Side-chain changes in a minibinder against a TfoX N-terminal domain

How can a small helical protein meet a surface that is both oily and charged? The target, a bacterial TfoX N-terminal domain-containing protein, presents strands and loops in which methionines, prolines and aromatic rings lie among lysines and other polar groups. A binder must cover the former while compensating the latter for any water they lose.

Target sequence: MSNNYLDQFNIIAERFSFERHGVVKGKMMSSPGLKYNNKIFAFYHKETMGFRLGPDFKPGSFGLMNAKPLSPFKTKPPLKGWYVVDHNESNLWEDLTELAMEFTMTLK

Starting binder, 73 residues: QSFEEIVKILNREGFETKEDLYKFIMYLMLLEVDGTGDFEKGMKLAKEIVKHYGVPEEYIKEFEEAAKEVLNQ

Predicted complex (target, then binder):
Amino acid sequence: MSNNYLDQFNIIAERFSFERHGVVKGKMMSSPGLKYNNKIFAFYHKETMGFRLGPDFKPGSFGLMNAKPLSPFKTKPPLKGWYVVDHNESNLWEDLTELAMEFTMTLK
Amino acid sequence: QSFEEIVKILNREGFETKEDLYKFIMYLMLLEVDGTGDFEKGMKLAKEIVKHYGVPEEYIKEFEEAAKEVLNQ
Repeated sequence: MSNNYLDQFNIIAERFSFERHGVVKGKMMSSPGLKYNNKIFAFYHKETMGFRLGPDFKPGSFGLMNAKPLSPFKTKPPLKGWYVVDHNESNLWEDLTELAMEFTMTLK
Repeated sequence: QSFEEIVKILNREGFETKEDLYKFIMYLMLLEVDGTGDFEKGMKLAKEIVKHYGVPEEYIKEFEEAAKEVLNQ
């Protein structure tokens, strides 16, 4: 039995797209993800999920140990409000998906 | 095709600052390079996006460095 974190993501994505009106599966280029109102709020890439949690989110208060701000460049500040959470905390992926969806529902 | 998809995503994401938009653009390009392993295609696409949005040229250099790092791990 292997750990299949893509399958874990797919279960979450299927549940949210089925249960939540206006939530659909989609892609960020090659990476599968979830959208609300055509805005990506969660995606999967190589055993890691990314989430749009908003500028006020505090990982420590949520119990996250290894969440990292999305930071593509060493010389520039991270992209505010976006976080990546690897498979070591995949047990939190569903709760984080809910939070990201709720944040994205506040955007217009 | 990939260029048009990126432009659609960026037009709908509602970024408050151009700097955040540039970071998001370049991040999407890094994910594509990491997923495909195709450095040359990624560089070509990144240059097209930078030109389309008027992104500062320094972002191309930083993207190149990050893309090499992603592919060399």

All structures and binding outcomes here are computed predictions, not measurements. Each round alters the incumbent, the best design so far. Changed residues always belong to the binder, and the partners they contact belong to the target.

Round 1. Binder Y27, in helix 2, rests against target M28, F43, L70 and P72. Would Y27R count as an affinity-maturing change? Prediction: No, it erodes modelled affinity, and the starting design remains the incumbent. The variant has no reliable bound structure to inspect, but a charged group is plausibly a poor substitute for a ring among such nonpolar neighbours.

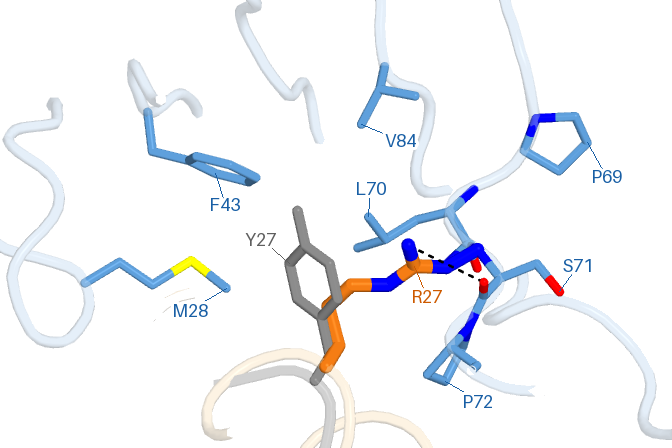
Y27R near target M28, F43, L70 and P72, with the old side chain gray, the new one orange and target residues blue. Throughout, dashed lines are the polar contacts of just the one model drawn; the text follows the consensus of the predictions, so the two can differ.

Round 2. In helix 2, Y22 has no steady partner, while D34 hydrogen-bonds to target H45 and forms a salt bridge with K46. After Y22F and D34E, does the binder bind more or less avidly? Prediction: Far more avidly, by computation, and both changes enter the incumbent. F22 grazes target F73, and E34 keeps the H45 bond and the salt bridge. Binder G14 gains a backbone hydrogen bond to target R52 as binder E13 loses its salt bridge there. The interface may settle differently, but neither change can be credited alone.

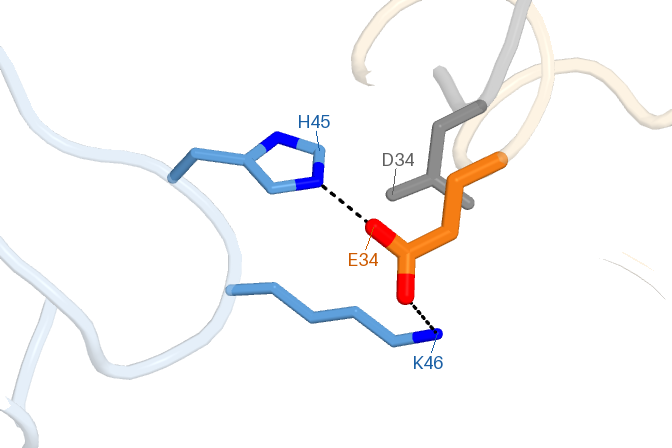
D34E beside target H45 and K46.

Round 3. Q1 hydrogen-bonds to target S30, and E62, in helix 4, lies against F73 and hydrogen-bonds to T75. How does binding shift, if at all, with Q1G and E62Y? Prediction: Expected binding shifts downward, so neither is kept. G1 has no steady contact, and Y62 leans on target F73 and K76, while binder E58 loses its salt bridge to K76. Lost polar contacts at either site could be responsible.

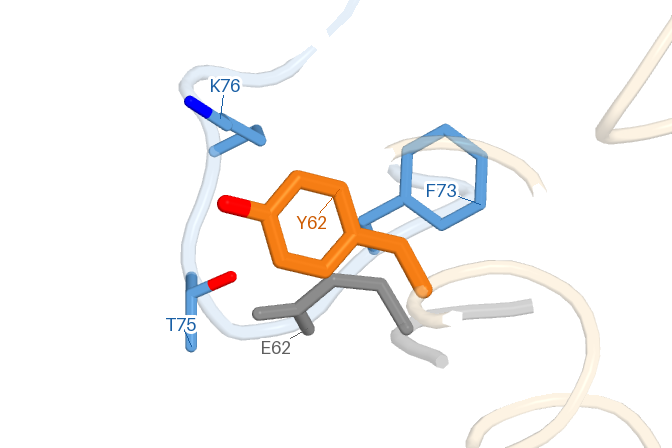
E62Y with target F73, T75 and K76.

Round 4. In helix 2, L28 touches target M28 and M29, while E32 touches M29 and hydrogen-bonds to S30. Would L28R with E32L mature affinity? Prediction: No, computed affinity falls steeply. R28 still meets both methionines, but L32 only brushes M29 and S30. The pair probably mismatches both surroundings, placing a charge against oily side chains and a hydrocarbon beside a hydroxyl.

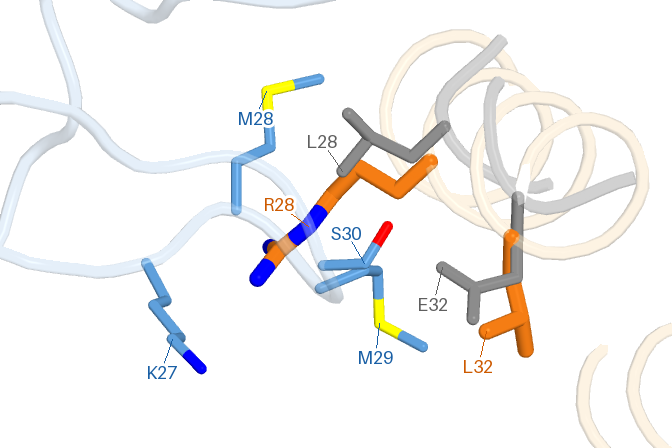
L28R and E32L near target M28, M29 and S30.

Round 5. M26 in helix 2 and E62 in helix 4 both contact target F73, and E62 also bonds to T75. After M26D and E62Q, is binding more or less avid? Prediction: Much less avid, as modelled, and no dependable complex emerges. Stripping water from an aspartate beside a phenyl ring is likely costly, though removing the charge at binder position 62 may contribute.

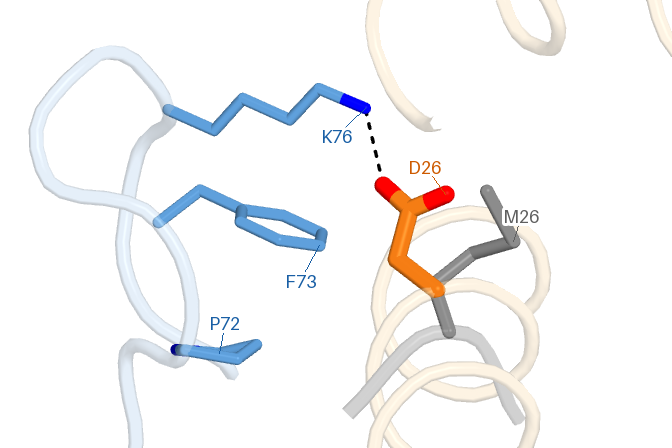
M26D beside target P72, F73 and K76.

Round 6. E69, late in helix 4, forms a salt bridge with target K74. Does E69N shift binding, and which way? Prediction: Modelled binding shifts sharply downward. N69 hardly reaches the lysine. Asparagine is shorter and neutral, so the missing charge pair is the likeliest cause, although contacts around binder helix 1 also rearrange.

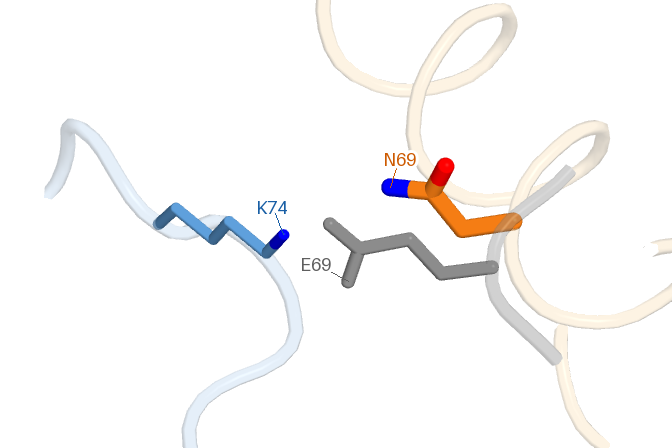
E69N with target K74.

Round 7. In the incumbent, Y27 sits against target F43, L70 and P72. Would Y27W be considered affinity-maturing? Prediction: No, predicted affinity erodes badly. W27 touches the same residues, so its contacts do not explain the loss. The larger ring may nudge the binder out of position, which would fit the loss of binder G14's bond to target R52.

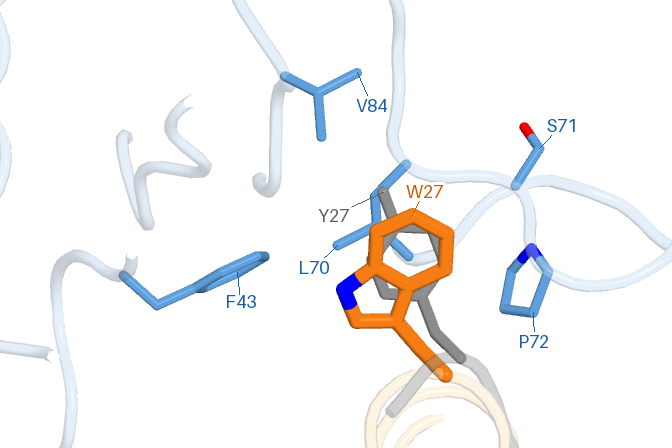
Y27W among target F43, L70, P72 and V84.

Round 8. E58, in helix 4, pairs its charge with target K76. After E58K, does the binder hold on more or less avidly? Prediction: It is expected to bind far less avidly. No trustworthy bound arrangement is found, but reversing the charge presumably turns attraction to this lysine-rich loop into repulsion.

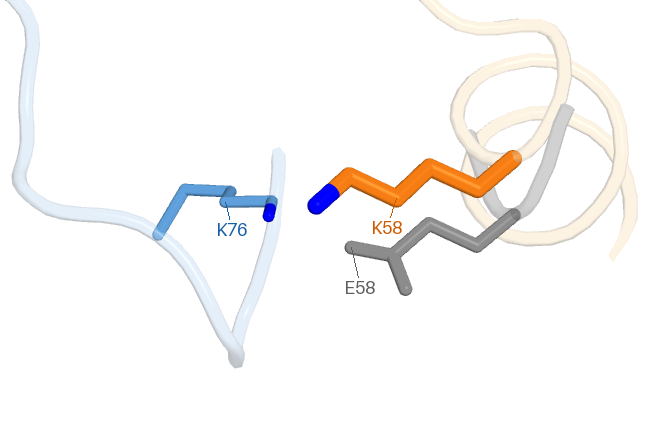
E58K with target K76.

Round 9. Y27 covers target F43, L70 and P72, and L31, a turn further along helix 2, touches H45. How does binding respond to Y27G with L31H? Prediction: Computed binding drops a long way. H31 still meets H45, but G27 retains only a faint contact with P72. Glycine leaves the patch uncovered and tends to destabilize helices, making it the likelier culprit, though the histidine is not tested separately.

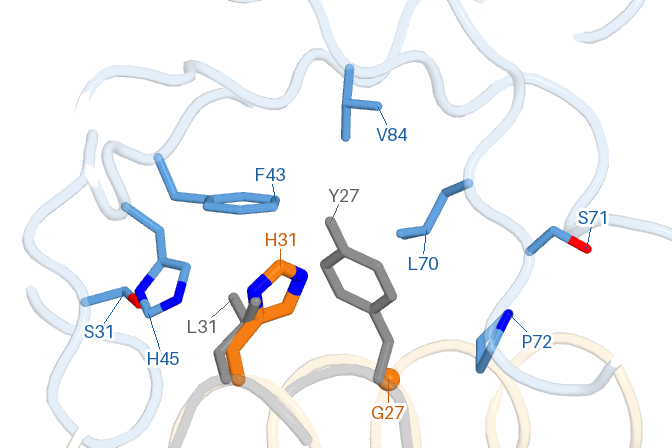
L31H and Y27G near target F43, H45, L70 and P72.

Round 10. Y27 occupies that same nonpolar patch, while E34 engages target H45 and K46. Would Y27Q with E34L mature affinity? Prediction: No, modelled affinity is severely eroded, and the binder cannot be placed with confidence. Glutamine lacks the ring's broad face, and a leucine side chain forms neither hydrogen bonds nor salt bridges, so either change could contribute.

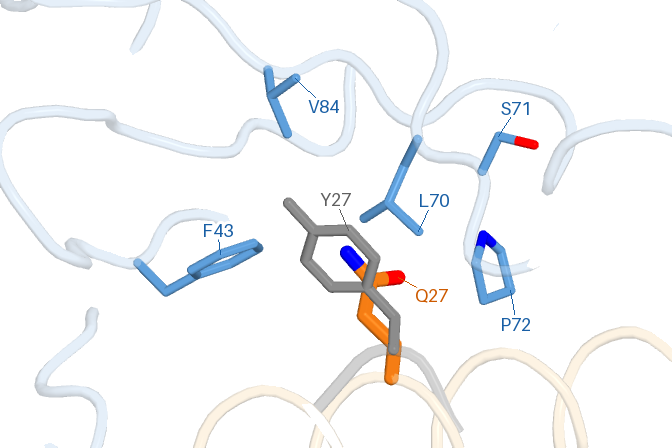
Y27Q, with the variant laid onto the earlier design's pose, near target F43, L70 and P72.

Round 11. K23, in helix 2, hydrogen-bonds to the backbone of target P77 and lies along L79, while E58 pairs with K76. After K23I and E58M, is the target bound more or less avidly? Prediction: Far less avidly, the calculation suggests. I23 touches P72, F73 and K76 instead, M58 only skims K76, and binder L30 leaves target P72. The new nonpolar contacts apparently cannot repay the lost hydrogen bond and salt bridge.

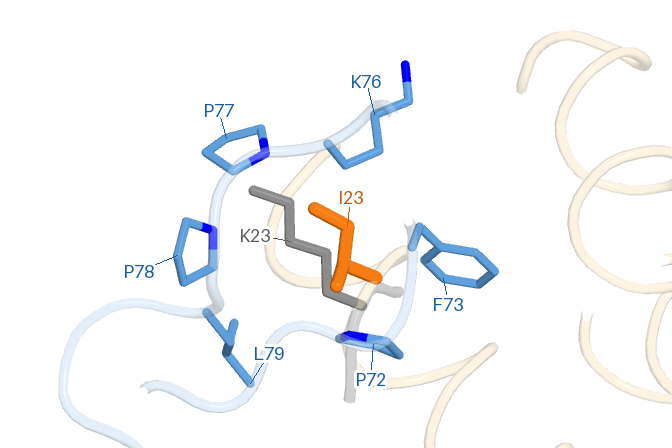
K23I beside target P72, F73, K76, P77 and L79.

Round 12. M26 rests against target F73. How does binding shift, if at all, with M26A? Prediction: Predicted binding shifts strongly upward, and A26 joins the incumbent. Alanine still touches F73, and binder K23 now reaches target P72 and F73, although binder Y27 loses touch with P72 and binder E34 loses its bond to target H45. A small, helix-favoring side chain may let the target loop nestle closer. Aspartate in round 5 is also smaller than methionine, but it brings a charge and a second change.

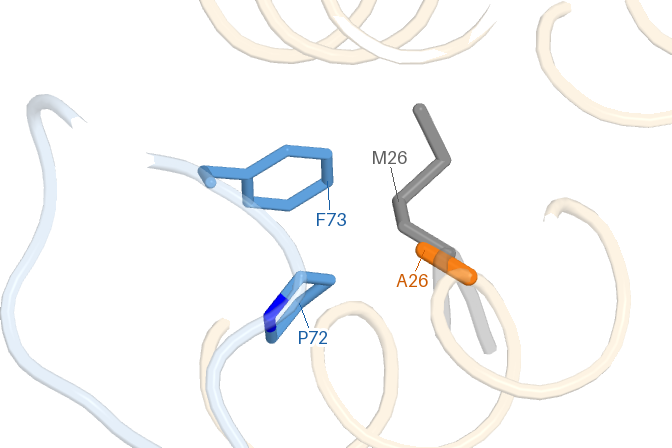
M26A beside target P72 and F73.

Round 13. E13, in helix 1, makes only glancing contact with target K39 in the incumbent. Would E13Q be an affinity-maturing change? Prediction: Yes, it matures computed affinity and is carried forward. Q13 hydrogen-bonds to the backbone of N38 and I40, lies against K39, and bonds to R52 through its own backbone. An amide can donate hydrogen bonds as well as accept them, which probably suits this stretch of backbone better than a carboxylate does.

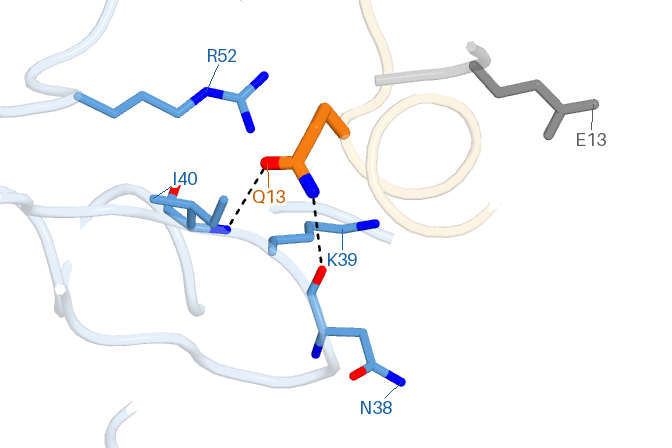
E13Q, with the old binder laid onto the new pose, near target N38, K39, I40 and R52.

Round 14. L45, in helix 3, touches target M29. After L45F, is binding more or less avid? Prediction: Apparently neither; modelled binding looks about the same, and the incumbent keeps leucine. F45 meets the same methionine, while binder A26 loses contact with target P72. The ring seems to offer little that leucine does not already supply.

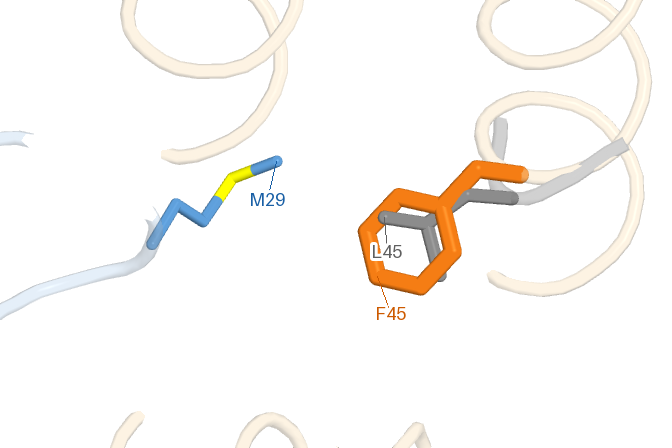
L45F with target M29.

Round 15. R12, in helix 1, hydrogen-bonds to target N37 and K39 and rests on N38, with its positive charge near that of K39. L30, in helix 2, touches P72. What happens to binding with R12H and L30I? Prediction: Expected binding shifts far downward. H12 keeps only the N38 contact, I30 scarcely meets P72, and binder I9 and L10 come away from target M28. Lost hydrogen bonds or isoleucine's branching near the backbone could each be to blame.

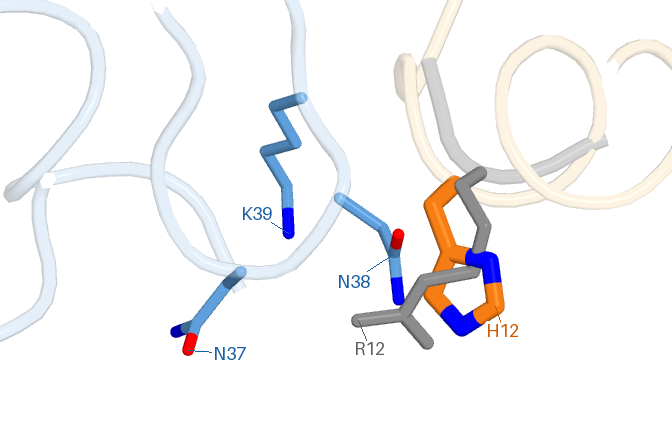
R12H beside target N37, N38 and K39.

Round 16. R12 engages target N37, N38 and K39, while E32 touches M29 and bonds to S30. Would R12E with E32H mature affinity? Prediction: No, predicted affinity stays roughly flat, and the incumbent stands. E12 touches only N38, while H32 preserves the M29 contact and a hydrogen bond to S30, unlike leucine in round 4. Arginine's bonds thus look dispensable, which casts suspicion on L30I in round 15. However, relief of repulsion near target K39, or a benefit from H32, could mask their loss here.

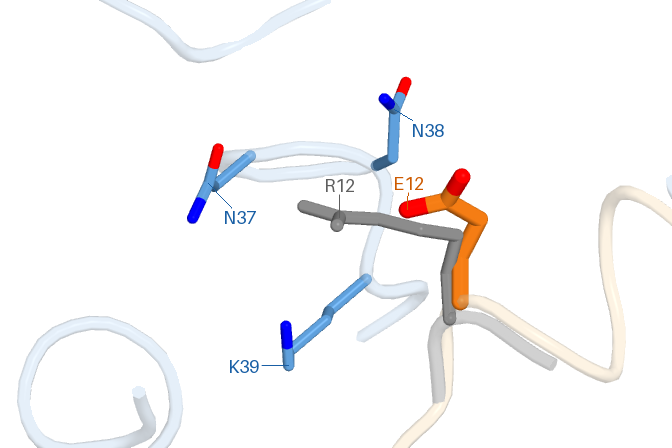
R12E beside target N37, N38 and K39.

Round 17. Q13 bonds to the backbone of target N38 and I40 and also contacts K39 and R52. After Q13Y, does the binder bind more or less avidly? Prediction: Much less avidly, as computed. Y13 keeps the backbone bond to R52 but trades the other contacts for target M28, while binder I6 and I9 lose their methionine partners. The bulky ring probably cannot reproduce the amide's hydrogen bonds and may displace helix 1.

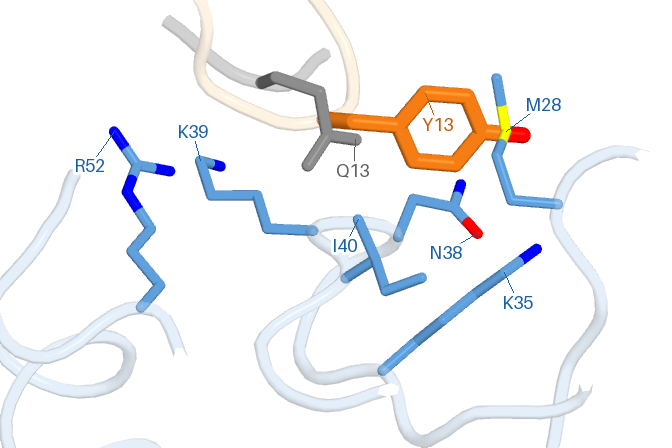
Q13Y among target M28, N38, K39, I40 and R52.

The best design of the series is the incumbent from round 13. It carries E13Q, Y22F, M26A and D34E, has a confidently modelled interface, and is predicted to bind far better than the start.

Final sequence: QSFEEIVKILNRQGFETKEDLFKFIAYLMLLEVEGTGDFEKGMKLAKEIVKHYGVPEEYIKEFEEAAKEVLNQ

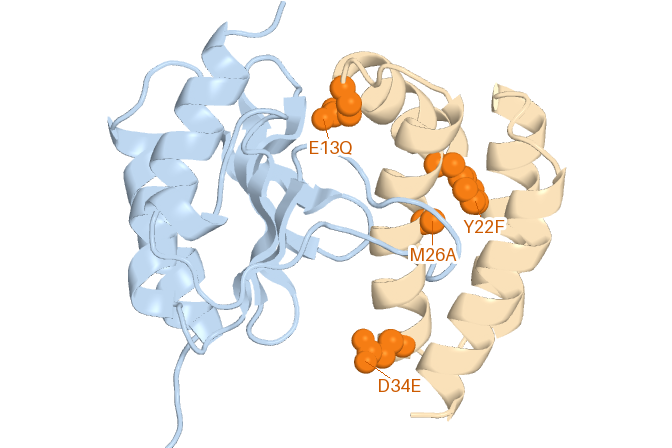
The whole final complex, with the target pale blue, the binder pale orange and the side chains that differ from the start as orange spheres.

Against this target, the predictions favor a nonpolar centre carried by binder helix 2. Tyrosine at position 27 covers target F43, L70, P72 and V84, and no variant replacing it does as well. Binder F24 meets target L79 and W82, binder L28 meets target M28 and M29, and binder L30 meets target P72. Position 26 does best with a small, uncharged side chain beside target F73.

Around that centre, the predictions favor matched polar groups: glutamates at binder positions 58 and 69 for target K76 and K74, and glutamine at 13 for the target backbone at N38 and I40. Paired changes suggest, less firmly, keeping hydrogen-bonding side chains at binder positions 23, 32 and 62. Binder F22 and E34 are supported only together, and position 45 accepts leucine or phenylalanine. The predictions argue against putting new charges in the nonpolar centre, enlarging the ring at 27, placing a bulky aromatic at 13, or removing the acids that face the target's lysine-rich loop.